Student: How can a nanobody grip a site where helices, a strand and a loop mix greasy side chains with polar groups? The target is a putative quinol monooxygenase from Geminicoccus.

Target sequence: MITITAIIRAKPGHEEEVHQALLLSGSEGSAHEPGTLGYHVGRAVEDPAVFTTYERFASRQAMDLHNATTGKRFFDAVGHLLDGAPTFAVCEEIWVK

Starting nanobody, numbered sequentially along the chain: QVQLQESGGGLVQAGGSLRLSCAASERAFRLIAMGWFRQAPGREREFLAQIIVMYGLTYYAESVKDRTTISRDNAKNTVYLEMNNLNADDTGIYFCAASGISSGNSPSSFDYWGQGTQVTVSS

Co-folded model of the target and the binder:
């Protein structure tokens, strides 16, 4: 099980565009990527410009497919609307309740 | 093993430009992010620019974005930093950095570092 955890900040005035792009990424992953097992999106309680993702993939190959398709579409659409580079890490899932 | 080697530093006149190169080992080809930092004497390392390798996306520190370009030549395993309109505050050691597991705008987001190349801007 491979995961991505990301923190994404939208530029001022572009919060809703980034919000909608993240929802689209989640729905496309769920609909078209059988190896994308989870796509969880959060919005920071104290800062409407800040979003998080927790993404779960069956394998590295599943992650690579997601990044090359849905991930690329996300960044093509809103990458220029982000306030700095996203922070993210590629991890192995150690514990799940 | 990832190995990073900077080149292109030296003495530059105020108002001039720098073009730095960072040669990366074949293993660096699997990196998530590559970027540039600098360190003036007595100061912390300062983020300048990064490229997210998979997407080709570039991000810049606000203080330098108007005069700085980062680029990557995948065929040569090389990342470049170009900076124009230099002034004395640009003097320092310039470091190439890379990460295989994360990205971000701070030194702690990068796992691999070059030796650094000195850039000195004379007035």
């Amino acid at each position: 099980m491979i995961t991505i955890t990301a923190i994404i900040r939208a530029k001022p005035g572009h919060e809703e565009e980034v919000h909608q792009a993240l929802l689209l990424s989640g729905s496309e992953g769920s609909a078209h990527e059988p190896g994308t097992l989870g796509y969880h999106v959060g919005r920071a309680v104290e800062d409407p410009a800040v979003f998080t993702t927790y993404e779960r993939f069956a394998s590295r190959q599943a992650m690579d497919l997601h990044n090359a398709t849905t991930g690329k579409r996300f960044f093509d659409a809103v990458g220029h609307l982000l306030d700095g580079a996203p922070t993210f890490a590629v991890c192995e899932e150690i514990w799940v309740k | 093993q990832v190995q990073l080697q900077e080149s292109g530093g030296g003495l530059v006149q105020a108002g001039g430009s720098l073009r730095l190169s960072c040669a990366a080992s074949e293993r660096a080809f699997r990196l998530i992010a590559m970027g540039w930092f600098r360190q003036a004497p007595g100061r912390e390392r300062e983020f300048l620019a990064q490229i997210i390798v998979m997407y080709g996306l570039t991000y810049y520190a606000e203080s330098v974005k108007d005069r700085t370009t980062i680029s990557r030549d995948n065929a040569k395993n090389t990342v470049y930093l170009e900076m124009n309109n230099l002034n004395a505050d640009d003097t320092g050691i310039y470091f190439c950095a890379a990460s295989g597991i994360s990205s971000g705008n701070s030194p702690s987001s990068f796992d691999y570092w070059g030796q650094g190349t000195q850039v000195t801007v004379s007035s």

Tutor: Initially, the binder's CDR2 lies against the target's helical N67 and F75 and its G84–P86 loop, while CDR3 pairs with the target strand at F88 and V90. Every structure and outcome here is computed, and none is confirmed by experiment.

Student: Do I52→F, I101→W and S103→L weaken the interaction?

Tutor: Yes, they are predicted to weaken it. Binder I52 grazes target F88, while I101 and S103 make backbone hydrogen bonds with target V90 and F88. The mutant cannot be placed reliably, so crowding by the larger side chains is only a guess.

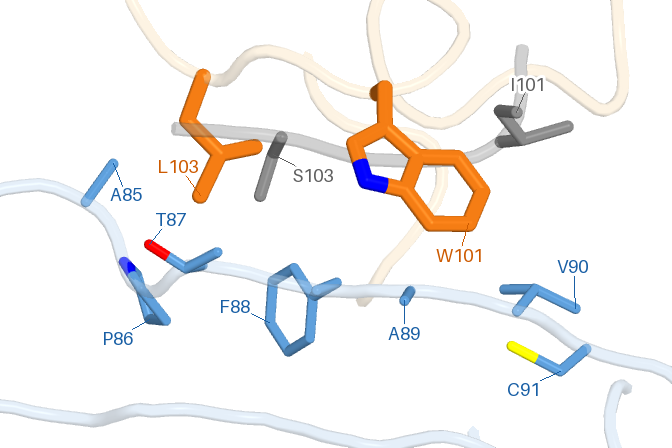
S103→L and I101→W beside target P86, F88 and V90, with old side chains gray, new ones orange and target residues blue. In every panel, a dashed line is a polar contact in that particular model; only those that persist from model to model count as bonds in the text.

Student: Could Y55→M, I101→T and S103→N boost binding?

Tutor: No, predicted binding stays level. Methionine gives up tyrosine's hydrogen bond to target N67 and its contacts with G71 and K72, but reaches F88. Both CDR3 replacements keep their backbone pairing, which may explain the tolerance. The start remains the running best.

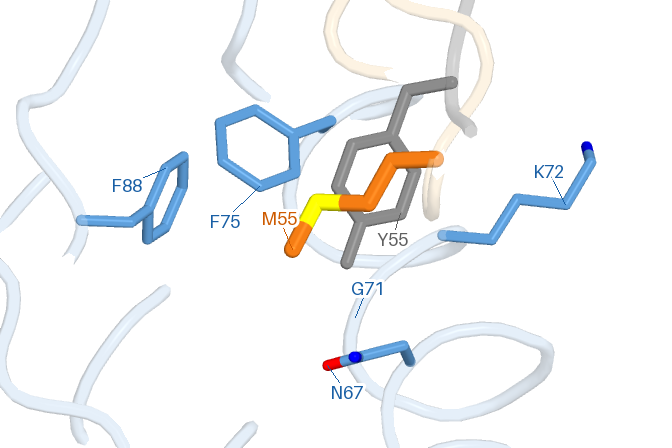
Y55→M among target N67, F75 and F88.

Student: Do I32→P, Y59→L and S102→N weaken or strengthen binding?

Tutor: Neither; modelled binding is steady, and they are not kept. Proline still meets target F88, while leucine loses most of tyrosine's loop contact. The binder shifts, and its N102 hydrogen-bonds to the target backbone at P86 and F88, perhaps offsetting bonds its neighbours lose.

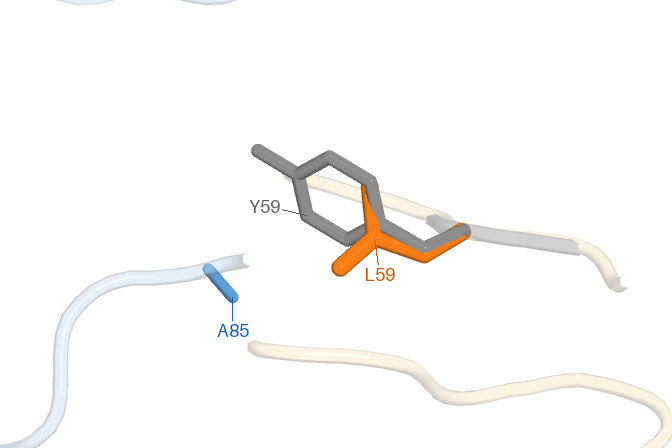
Y59→L near target A85, with the old binder laid onto the new pose.

Student: Does Y55→W reduce affinity?

Tutor: No, predicted affinity increases. Tryptophan keeps tyrosine's contacts with target N67, G71, K72 and F75, hydrogen-bonds to the N67 backbone and also reaches F88. Its larger ring probably covers more nonpolar surface while still offering a donor. This becomes the running best.

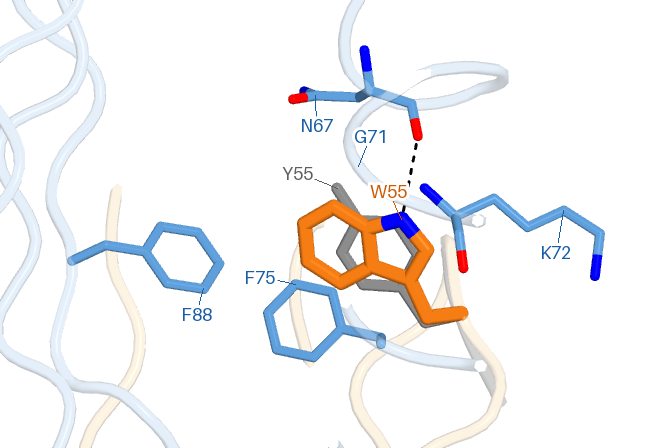
Y55→W among target N67, G71, K72, F75 and F88.

Student: With L57→W, Y59→K and S103→H, would the complex be more or less stable?

Tutor: Less stable, by prediction. The original residues touch target F75, the G84–P86 loop and F88, respectively. No dependable arrangement emerges for the mutant, so the cause stays open.

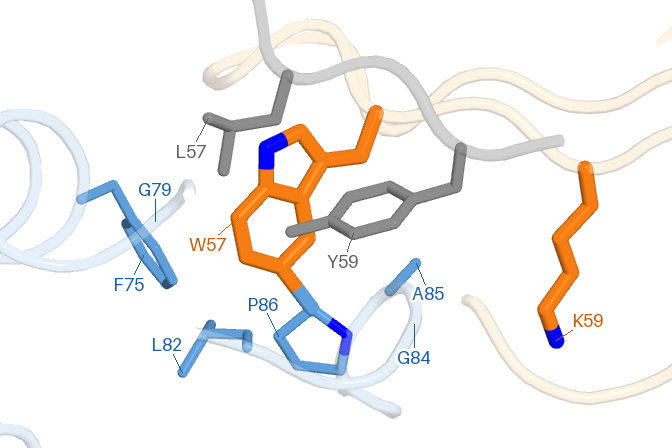
L57→W and Y59→K near target F75, G84, A85 and P86.

Student: Do I32→P, M54→F and S102→G weaken the interaction?

Tutor: No, the modelled interaction tightens greatly. Methionine touches only target N67, whereas phenylalanine also reaches M63, F88 and V90, a greasy patch suited to an aromatic ring. Proline keeps target F88 but leaves V90, and glycine gives up serine's contact with target A89. The binder shifts, bringing its I52, V53 and L57 against target A85, F88 and P86. All three mutations carry forward, and none can be credited alone.

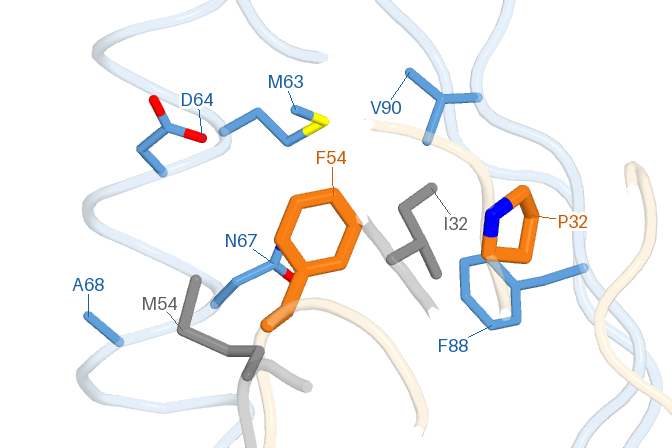
M54→F and I32→P near target M63, N67, F88 and V90.

Student: Could F54→S and G100→H boost binding?

Tutor: No, binding is expected to fall sharply. Serine abandons the greasy patch and only brushes target N67. Histidine finds no lasting partner where glycine grazes target F88. Losing the ring is the likelier cause, though it is not isolated.

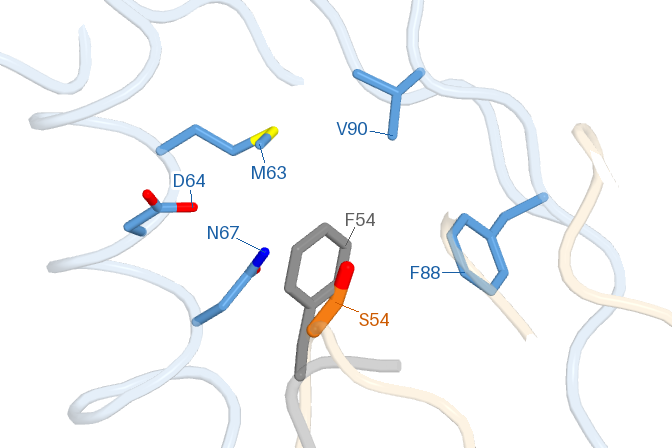
F54→S near target M63, N67, F88 and V90.

Student: Do R30→E, W55→I and G102→L weaken or strengthen binding?

Tutor: They greatly weaken predicted binding. Glutamate could relieve repulsion between binder R30 and target R60, but isoleucine removes the ring lying on target N67, G71, F75 and F88, and leucine adds bulk by the strand. These are inferences, since the mutant's placement is uncertain.

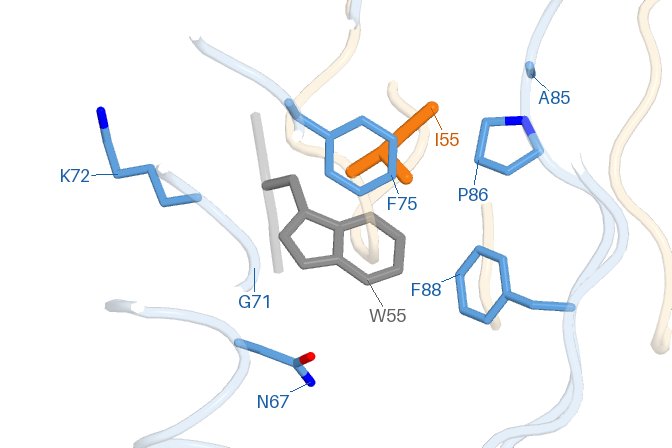
W55→I near target N67, F75 and F88, with the mutant laid onto the earlier pose.

Student: Do G102→M and S103→Y reduce affinity?

Tutor: Yes, computed affinity drops steeply. Methionine gains packing and a backbone bond at target F88, which glycine only skims, and tyrosine keeps serine's contact with target T87. However, binder I52 and V53 lose packing, and I101 loses a backbone bond to target F88. Added bulk may unseat these neighbours.

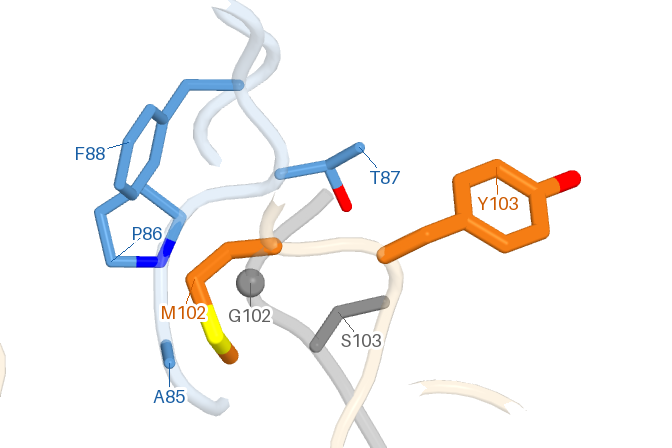
G102→M and S103→Y along target A85 to F88.

Student: With S109→A, would the complex be more or less stable?

Tutor: About equally stable in the model. Neither residue touches the target consistently. Binder W55 gains a hydrogen bond to target N67 without evident benefit, and the running best stands.

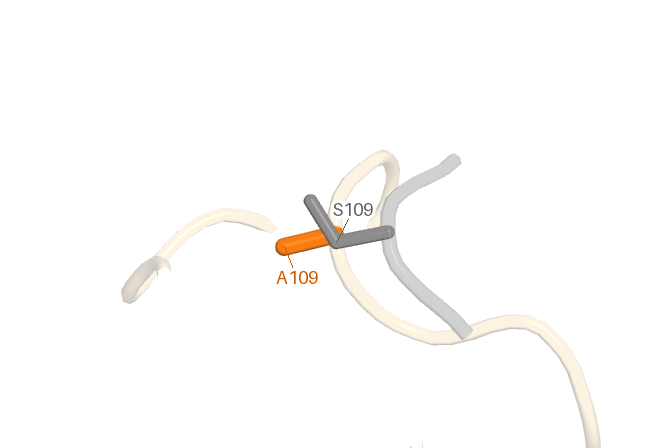
S109→A, with no target residue close enough to draw.

Student: Does S103→T weaken the interaction?

Tutor: Yes, the predicted weakening is large. Serine rests against target T87, while threonine only skims P86 and T87. Again binder I52 and V53 lose packing and I101 loses its backbone bond. In this pose, even an extra methyl group seems hard to accommodate.

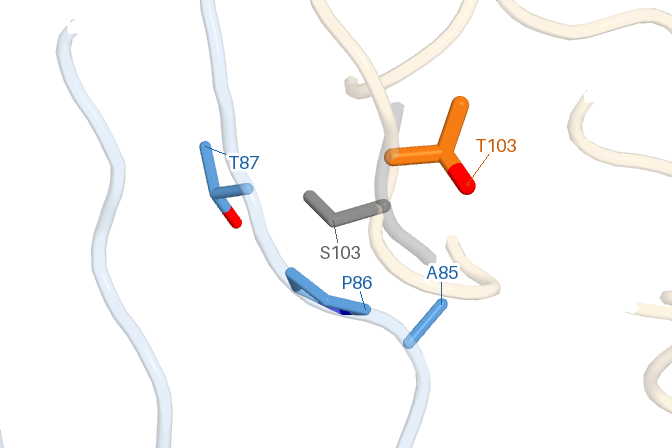
S103→T beside target A85, P86 and T87.

Student: Could V53→N, F54→Y and W55→Y boost binding?

Tutor: No, they are expected to reduce it greatly. Binder position 53 loses target F88, 54 loses N67, and 55 loses G71. Both tyrosines still touch target F88, suggesting that aromatic character alone is insufficient and that shape and polarity matter too.

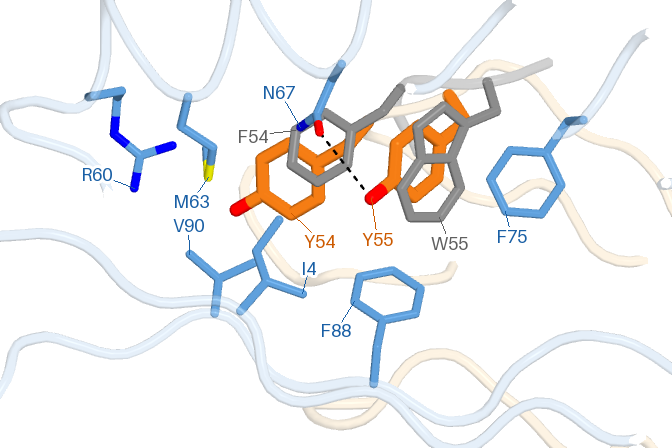
W55→Y and F54→Y among target M63, N67, F75, F88 and V90.

Student: Do N105→Q and S108→E weaken or strengthen binding?

Tutor: They strengthen modelled binding, and both join the running best. Neither position holds a steady target contact before or after. Binder W55 gains a hydrogen bond to target N67, but that also appears with S109→A and S103→T, so the contacts do not explain the gain.

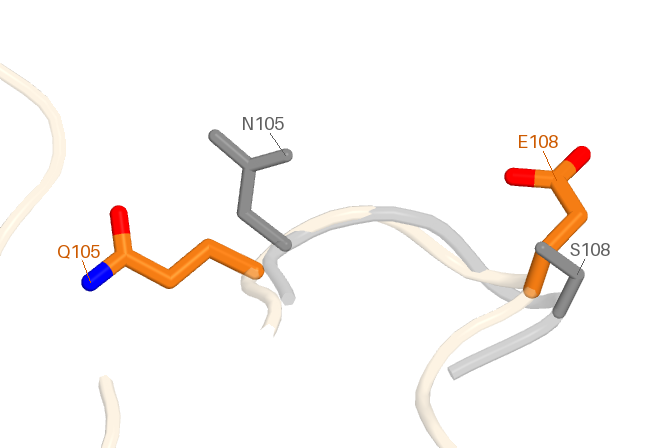
N105→Q and S108→E, with no target residue close enough to draw.

Student: Do F54→L, L57→M and S103→E reduce affinity?

Tutor: Yes, predicted affinity falls a long way. The binder shifts: position 54 trades target M63, N67 and V90 for I4 and P86, and binder W55 leaves target N67 and F88. Methionine adds target F74, but glutamate loses serine's hydrogen bond to target T87. The new contacts apparently cannot replace the old.

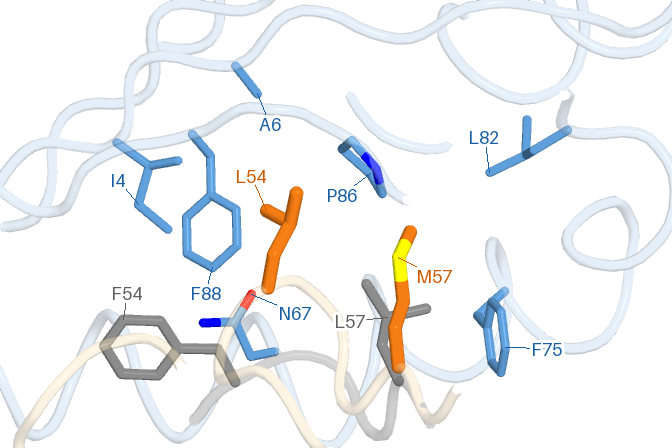
F54→L and L57→M near target I4, F75, P86 and F88, with the old binder laid onto the new pose.

Student: With W55→F, I101→R and G102→S, would the complex be more or less stable?

Tutor: Far less stable, as computed. Phenylalanine cannot make tryptophan's hydrogen bond to target N67, arginine puts charge where isoleucine meets target T87, and serine adds a side chain by the strand. Any could matter, but there is no trustworthy structure to judge from.

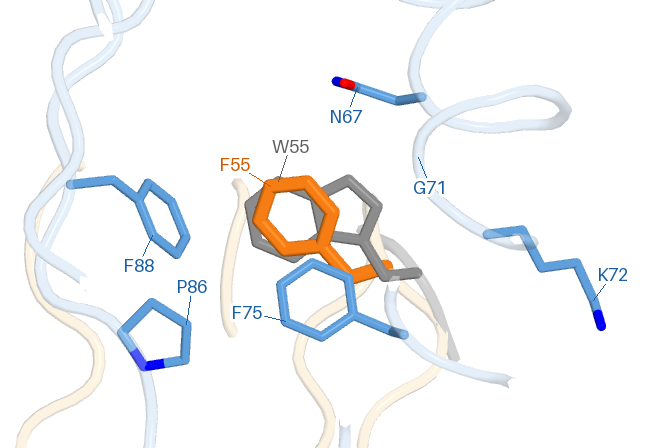
W55→F among target N67, G71, F75, P86 and F88.

Student: Do I101→D and S103→T weaken the interaction?

Tutor: Yes, severely, according to the prediction. Aspartate touches target A89 instead of T87, and threonine loses serine's hydrogen bond to T87. Since S103→T alone is costly on the previous running best, aspartate's share is unclear.

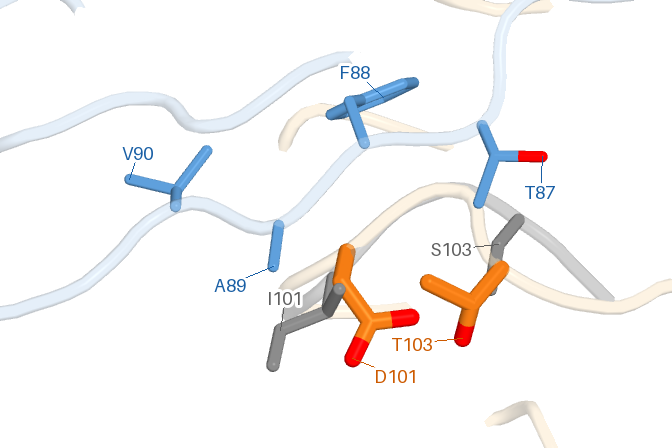
S103→T and I101→D along target T87 to V90, with the old binder laid onto the new pose.

Student: Which design comes out best overall?

Tutor: The one carrying I32→P, M54→F, Y55→W, S102→G, N105→Q and S108→E. It is predicted to bind far better than the start, with moderate confidence in its interface.

Its sequence: QVQLQESGGGLVQAGGSLRLSCAASERAFRLPAMGWFRQAPGREREFLAQIIVFWGLTYYAESVKDRTTISRDNAKNTVYLEMNNLNADDTGIYFCAASGIGSGQSPESFDYWGQGTQVTVSS

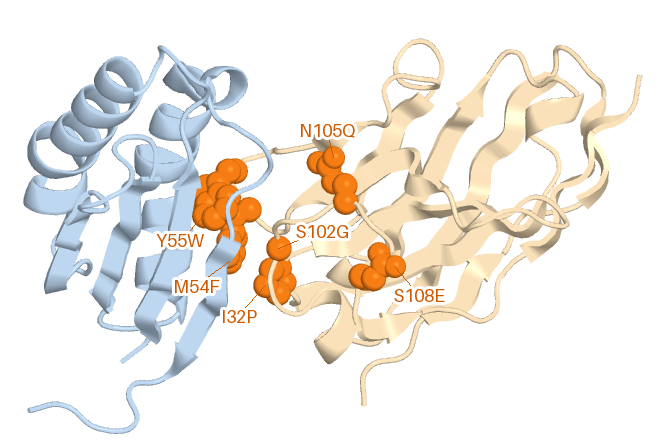
The whole final complex, target pale blue and binder pale orange, with side chains that differ from the start as orange spheres.

Student: So what does this target want from a binder?

Tutor: The predictions favor a nonpolar cluster around target F88, formed by binder P32, I52, V53, F54 and W55. They prefer phenylalanine at 54, reaching target M63 and V90, and tryptophan at 55, spanning target N67 to F75; only tryptophan's benefit is shown in isolation. Binder L57 and Y59 cover the target loop.

Beside target T87, they favor nonpolar I101, minimal G102 and small, unbranched S103 in the binder. Q105 and E108 help as a pair, for unclear reasons. They argue against threonine at 103 and, from combined mutations only, against smaller or more polar residues at 53 to 55 and bulk or charge at 101 to 103.